The target was a thioredoxin family protein from Bacillaceae.

Target sequence: MNDKKSIIYFYTKNNCKLCEDVKQLLQILQMDYQFTIVEQNIYKNDTLLEKYFLHIPVVKAGDMEISAEEISFATLEQFLQEHLT

Starting minibinder sequence: QSEKEAMLIKLKRKKKKLKKKLRKALKKFMRLKKKKKKGNNDVDVEIKRVKAEMEKLDDELEEIMIMIKAVENQ

The predicted pose of the binder on its target:
């Protein structure tokens, strides 16, 4: 099992409707792709808050990120395909 | 199509203005948190006030982004 290769970081905050939408998309994609979602609330870490506050929700795989302005089901699936395989 | 593009321009201008306000609030928040980390407890009330301002502006930004996505999907 290559758990670190399959880890998808999900940067969120509380009471975020767009974050809930993206989480649902990730859960749907988990039906077809093998990865673990690690949620990180950006308000718990000042470095994360400064980096991601204006961009949440953010999905990160390795060194690659896709943010709120770019995310749709199609773009998120393509992002995962490019990084998980 | 032309009507869709005009609407997107208006929404993106609102988004840009909100992001500018949020960036300023975030900078203030980070400065206040740095002062607290150095032991200055006089900033607690202002930290809570700025955090509430950030949350309000962020809610507005989220609504604009949802509207933009809805228009793009028409």
């Amino acid at each position: 099992m290559n758990d670190k290769k399959s880890i998808i970081y999900f940067y969120t905050k509380n009471n975020c409707k767009l974050c809930e939408d993206v989480k649902q998309l990730l859960q749907i994609l988990q039906m077809d792709y093998q990865f673990t979602i690690v949620e990180q609330n950006i308000y718990k870490n000042d470095t994360l808050l400064e980096k991601y506050f204006l961009h949440i929700p953010v999905v990160k795989a390795g060194d690659m990120e896709i943010s709120a302005e770019e995310i749709s089901f199609a773009t998120l699936e393509q992002f995962l395909q490019e990084h998980l395989t | 199509q032309s009507e869709k593009e005009a609407m997107l321009i208006k929404l993106k201008r609102k988004k840009k203005k909100l992001k500018k306000k949020l960036r300023k609030a975030l900078k203030k928040f980070m400065r206040l948190k740095k002062k607290k980390k150095k032991g200055n407890n006089d900033v607690d009330v202002e930290i809570k006030r700025v955090k509430a301002e950030m949350e309000k502006l962020d809610d507005e930004l989220e609504e604009i982004m949802i509207m933009i996505k809805a228009v793009e999907n028409q």

All structures and changes in binding described here were predicted by computation, and none was measured.

The first step introduced L22M, M30F and K51R, which likely improved binding over the starting design. On the binder's first helix, M22 lay against target F53 and L54 as the leucine had, while F30 extended its predecessor's contact with target D46 to E50. On the second helix, R51 stayed against target Y43 and added a hydrogen bond to its backbone. Binder M54 and E55 also gained packing against target L49 and Y43, respectively. A fuller fit may explain the gain, although no single substitution could be credited. All three were carried forward in the parent, the best design at each stage.

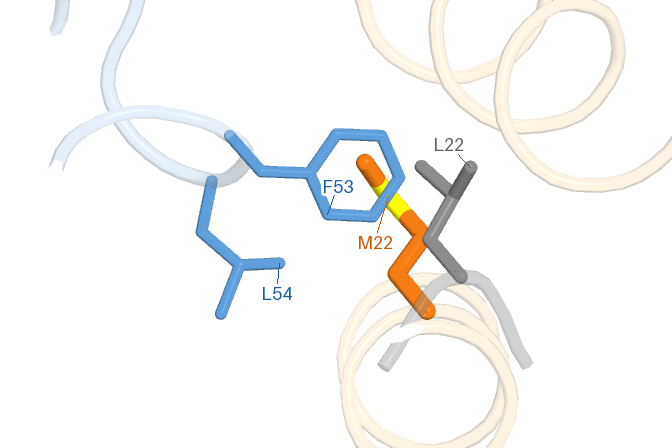
L22M beside target F53 and L54, with the old side chain in gray, the new one in orange and target residues in blue. Throughout, dashed lines are the polar contacts of just the one model drawn; the text goes by what most predictions agree on, which may be fewer bonds.

The net result of M22W, F29K and M54W was much poorer predicted binding. In the parent, binder M22, F29 and M54 together covered a hydrophobic patch formed by target L49, F53 and L54. The variant could not be placed reliably on the target, so its contacts were unknown. Bulky tryptophans may have crowded the patch, and the lysine would have brought a charge toward the target's nonpolar L49.

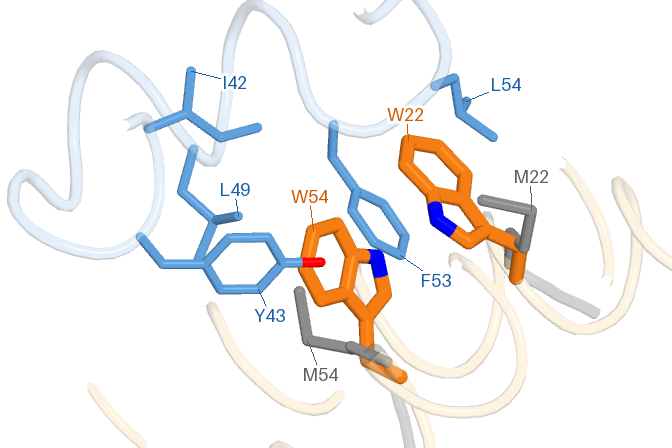
M22W and M54W superimposed on the parent's pose, with target I42, Y43, L49, F53 and L54.

With K15Y and L61F, the modelled association seemed to deteriorate. Binder K15, on the first helix, had formed a salt bridge with target E69, which the tyrosine replaced with a hydrogen bond and packing. On the second helix, L61 had only grazed target L54, whereas F61 reached target A68, and binder M65 lost its own contact with that alanine. The variant thus appeared to give up a charge pair while merely exchanging one nonpolar contact for another, and the parent was retained.

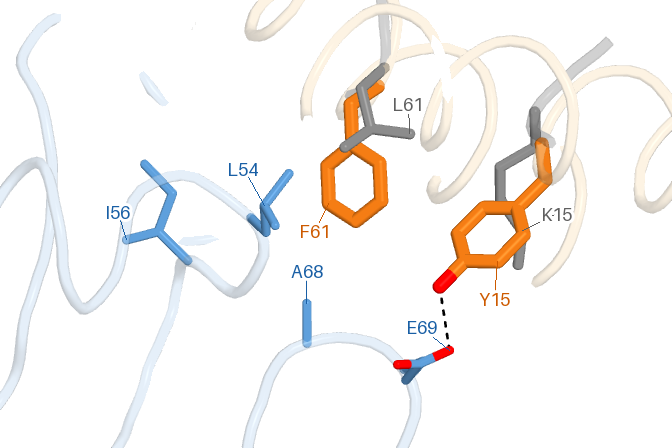
K15Y and L61F with target L54, I56, A68 and E69.

Predicted binding with F29D and F30W worsened sharply. These neighbours on the first helix had rested against the target, F29 on L49 and F30 on D46 and E50. No dependable arrangement of the new complex emerged. An aspartate would be a poor partner for a leucine and might be repelled by the nearby acidic residues, but its effect could not be separated from that of the larger ring at position 30.

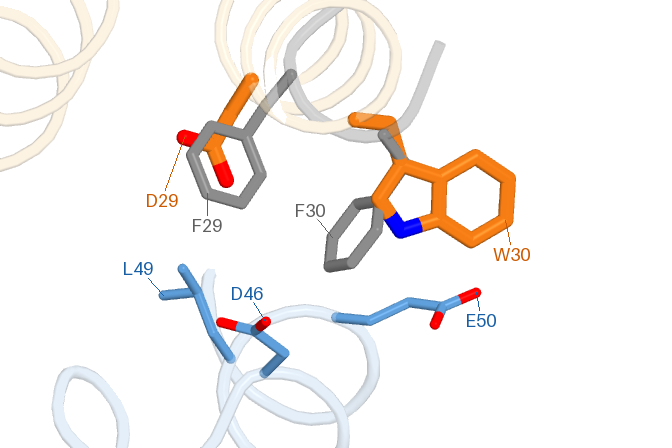
F29D and F30W with target D46, L49 and E50.

Against the parent, the combination of F30Q, E55N and E62F likely lost on binding. Binder E62, on the second helix, had formed a salt bridge with target K13, packed against target C16, K17 and L18, and accepted hydrogen bonds from the backbone of K17 and L18. Phenylalanine could supply none of these polar interactions and touched only K17. Binder Q30 kept target E50 but not D46, while N55 added a backbone hydrogen bond with target Y43. The reduced engagement at position 62 was a plausible cause, as was the loss of the salt bridge between binder K15 and target E69.

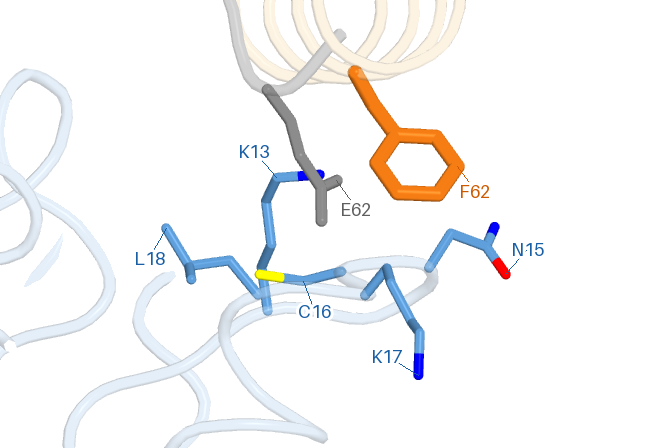
E62F with target K13, N15, C16, K17 and L18.

For L26I and M54L, the overall prediction was poorer binding. Binder I26, on the first helix, kept the leucine's contact with target F53 and also reached L49. On the second helix, however, the leucine at position 54 gave up the methionine's packing against target L49 and F53, making a backbone hydrogen bond with target Y43 instead. Binder D58 also lost contact with F53. The long, flexible methionine may have filled this hydrophobic site better than a branched side chain could, and neither substitution was kept.

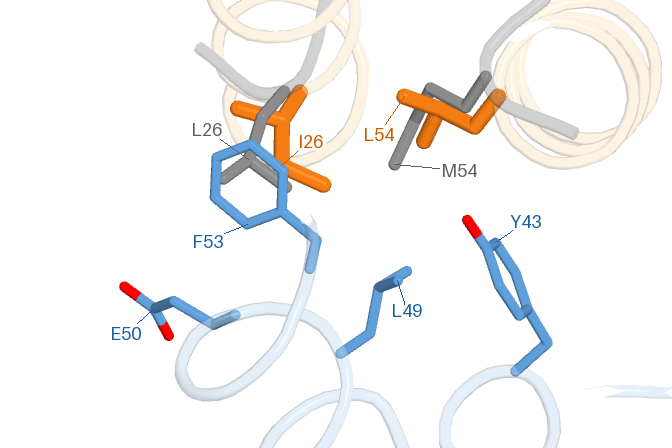
L26I and M54L with target Y43, L49, E50 and F53.

With R23G and E55M, the computed association appeared to weaken. Binder R23 had lain against target L54, which glycine could scarcely reach, whereas M55 packed against target Y43 as the glutamate had. The backbone hydrogen bond between binder D58 and target K13 also disappeared. The aliphatic part of an arginine can cover a hydrophobic residue, and glycine tends to destabilize helices, so the substitution in the first helix may have cost both packing and rigidity.

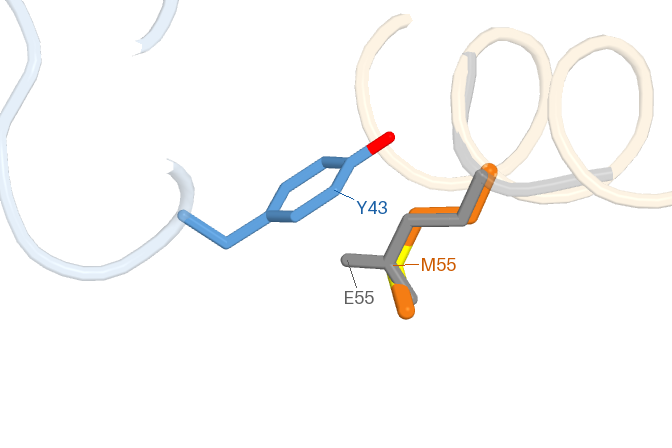
E55M beside target Y43.

Binding with F30L and I66E was predicted to worsen greatly. Binder I66, toward the end of the second helix, had packed against target K17 and L18. The glutamate lost this packing and placed a negative charge near target D21, making repulsion a reasonable explanation for part of the decline. Binder L30 retained target E50 but not D46, although binder F29 and K33 gained packing against that aspartate.

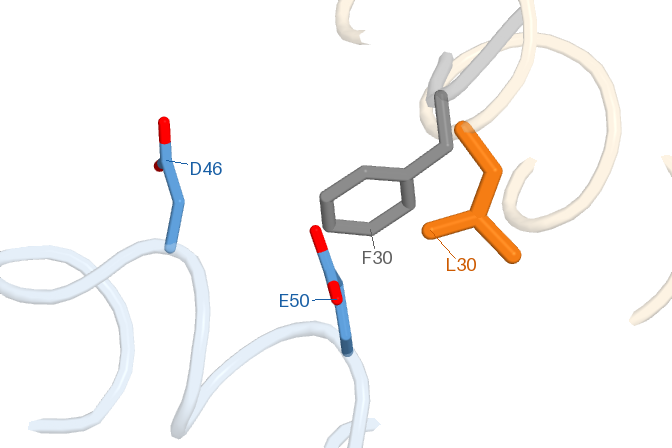
F30L with target D46 and E50.

Relative to the parent, K19L with L26M likely lost heavily on binding. Both positions lay on the first helix, where K19 had paired with target E69 while resting on target L54, and L26 had contacted target F53. The variant's position on the target was too uncertain for new contacts to be assigned. Leucine could not have preserved the salt bridge, but the altered shape at position 26 may also have contributed.

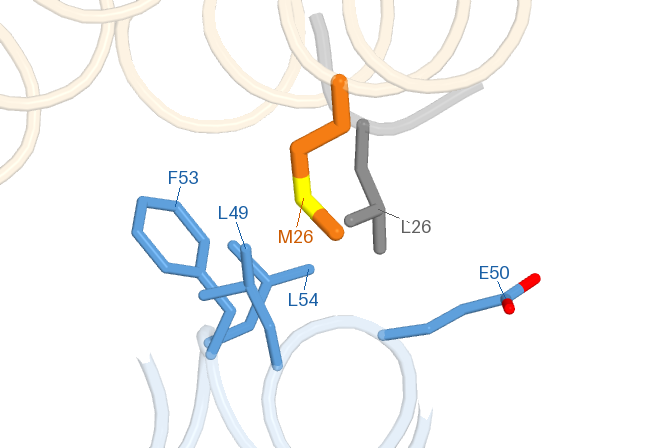
L26M with target L49, E50, F53 and L54.

Taken together, F29L and E62Y gave far poorer predicted binding. The smaller binder L29 hardly reached target L49, which the phenylalanine had covered. Binder Y62 lay against target K17 and L18 but lacked the glutamate's hydrogen bonds to their backbone, its salt bridge with target K13 and its contact with target C16. Packing also shifted around target L49, which gained binder L26 and F30 as partners and lost M54. These rearrangements apparently did not compensate for the losses.

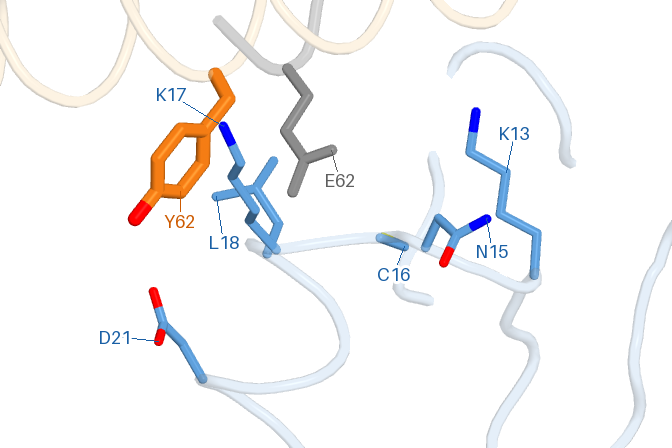
E62Y with target K13, N15, C16, K17, L18 and D21.

With the binder substitutions L18V and D58S, the modelled association seemed to improve greatly. Position 18, on the first helix, made no consistent contact with the target before or after. On the second helix, D58 had formed a salt bridge with target K13, a hydrogen bond with target Y43 and packing against K13 and F53. The serine engaged only K13, keeping a backbone hydrogen bond and replacing the salt bridge with a hydrogen bond. The contacts did not explain so large a gain. A small neutral residue may be less costly to bury than a carboxylate, or V18 may have adjusted the binder's own packing. Both substitutions entered the parent.

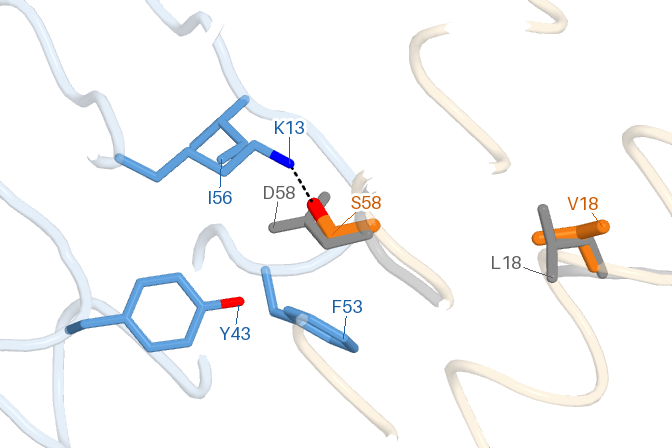
D58S and L18V in the binder, with target K13, Y43, F53 and I56.

Computed binding with L26V and R51Y fell far below that of the new parent. Binder L26 had by now spanned target E50 and F53, and the shorter valine reached only F53. Binder Y51 remained against target Y43 without the arginine's hydrogen bond to its backbone. Binder M54 also lost target F53, and E55 lost Y43. Despite some new contacts elsewhere, the pattern suggested a looser fit around these aromatic residues of the target.

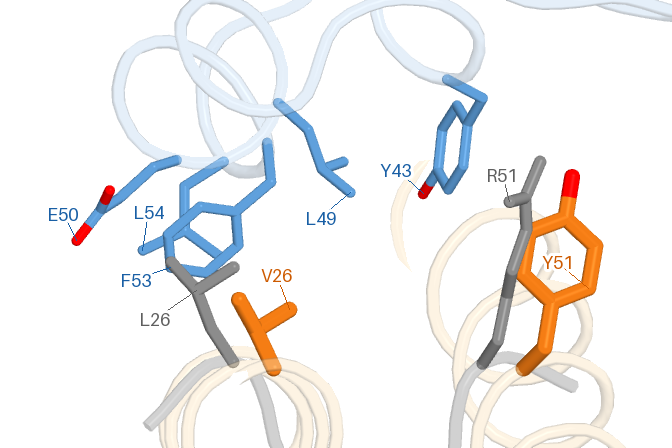
L26V and R51Y with target Y43, L49, E50, F53 and L54.

The next step paired L26V with I66Y, and this variant likely bound far less well than the parent. Binder V26 again kept target F53 and lost E50, and binder F29 no longer packed against target L49. Binder Y66 contacted target K17 and L18, as the isoleucine had. The recurrence of L26V in two large declines implicated the valine, which is shorter than leucine and less suited to a helix, although it was never tested alone.

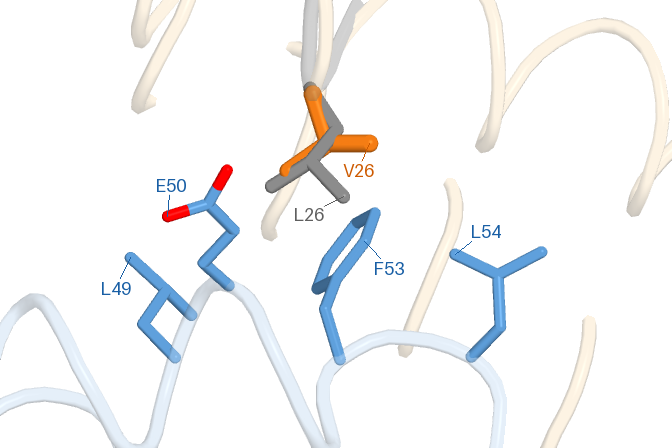
L26V with target L49, E50, F53 and L54.

The net effect of E62L and M65L was improved predicted binding. On the second helix, L62 preserved packing against target C16 and L18 while giving up the glutamate's salt bridge with target K13 and its hydrogen bonds to the target backbone. Binder L65 kept target E69 and exchanged A68 for L18, and binder K15 gained packing against E69. Binder R51 and S58 lost their hydrogen bonds to the target. The gain suggested that compact hydrophobic side chains around target L18 could outweigh those polar interactions, and both leucines were carried forward.

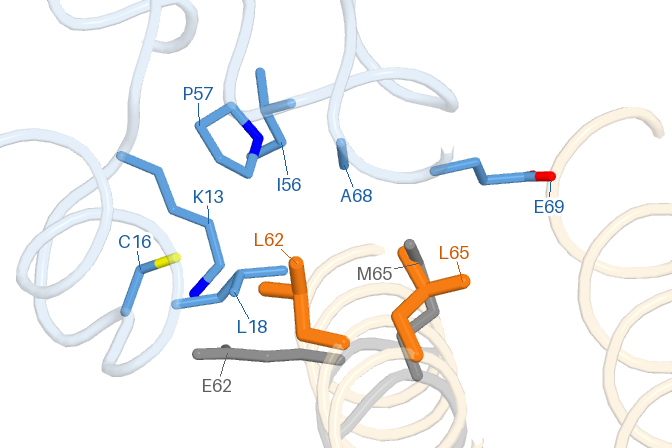
E62L and M65L with target K13, C16, L18, I56, P57, A68 and E69.

With F30M and R51L, the predicted association seemed to hold. Binder M30 kept target E50 but not D46, which binder F29 took up, and L51 packed against target Y43 as the arginine had. Binder K19 lost its contact with target L54. Unless opposing effects cancelled, neither the ring at position 30 nor the charge at position 51 was essential in this background. With no clear gain, the parent stayed unchanged.

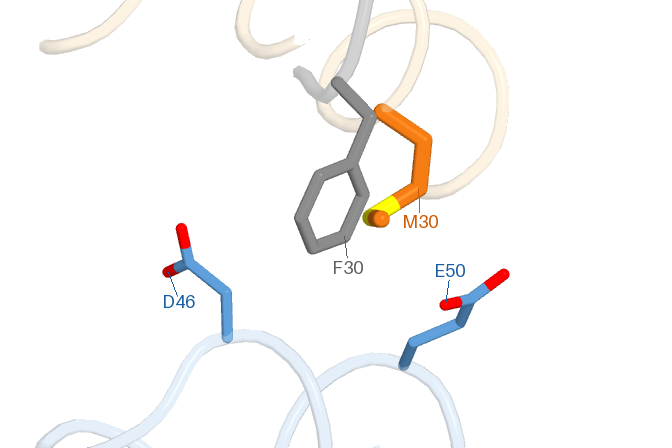
F30M with target D46 and E50.

Binding with D42G, E55V and K69F was predicted to worsen. All three lay on the second helix, where position 42 had no persistent target contact in either form and V55 maintained packing against target Y43. Binder K69 had donated hydrogen bonds to the backbone of target A68 and I71 while lying against target L18, and phenylalanine preserved only the packing. The missing hydrogen bonds offered one explanation, and the lower helix propensity of glycine and valine offered another.

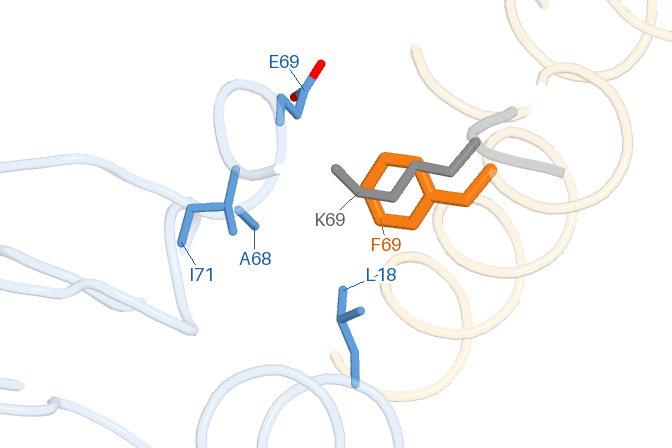
K69F with target L18, A68, E69 and I71.

Against the parent, F30Y, L62W and L65F likely lost on binding by a wide margin. Binder Y30 kept the packing against target D46 and E50 and added hydrogen bonds to their backbone. Binder W62 stayed on target L18 but exchanged C16 for A68, while F65 kept target E69 and left L18 for A68. Binder I66 also lost target K17. The larger rings may have fitted poorly where the leucines had sat, and the substitutions were not retained.

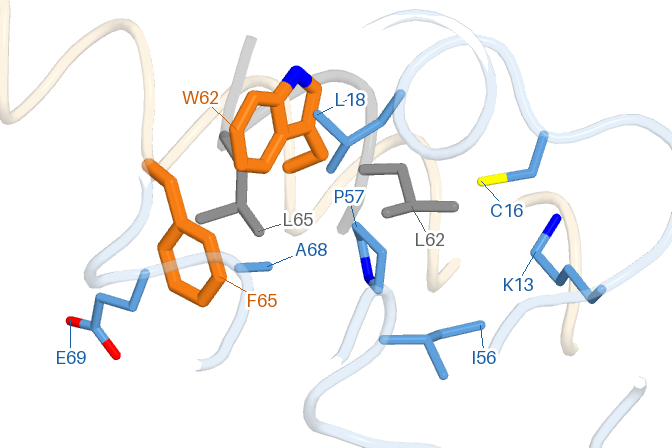
L62W and L65F with target K13, C16, L18, I56, P57, A68 and E69.

The best design overall carried L18V, L22M, M30F, K51R, D58S, E62L and M65L. Its interface was modelled with confidence, and it was predicted to bind far better than the starting design.

Final sequence: QSEKEAMLIKLKRKKKKVKKKMRKALKKFFRLKKKKKKGNNDVDVEIKRVRAEMEKLSDELLEILIMIKAVENQ

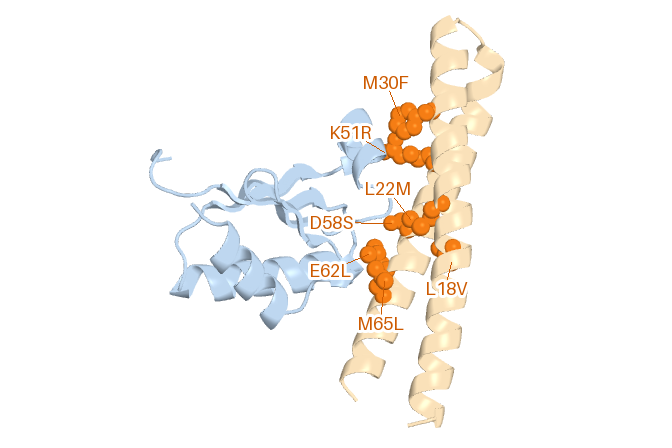
The whole final complex, with the target in pale blue, the binder in pale orange and the side chains that differ from the start as orange spheres.

The predictions favored a binder that covered two hydrophobic areas of the target with closely fitting side chains. Target L49, F53 and L54 were served by binder M22, L26, F29 and M54, together with the long side chain of R23. The area around target C16 and L18 was best served by aliphatic residues, namely binder L62, L65 and I66. Complementary polar groups bordered these areas: binder K15 and K19 paired with target E69, K33 with target D46 and D59 with target K13, while binder K69 reached the backbone of target A68 and I71. Serine at binder position 58 was strongly favored in combination with valine at 18. Binder positions 51 and 55 covered target Y43, and positions 30 and 51 appeared to allow some variation.

Because substitutions were always made in groups, the features to avoid remained inferences. The predictions disfavored designs with an aromatic residue at binder position 62, a replacement for L26, F29 or M54, or an acidic residue at 29 or 66, near the target's own carboxylates. They also disfavored designs that put glycine into the helices or removed the lysines at binder positions 15, 19 and 69.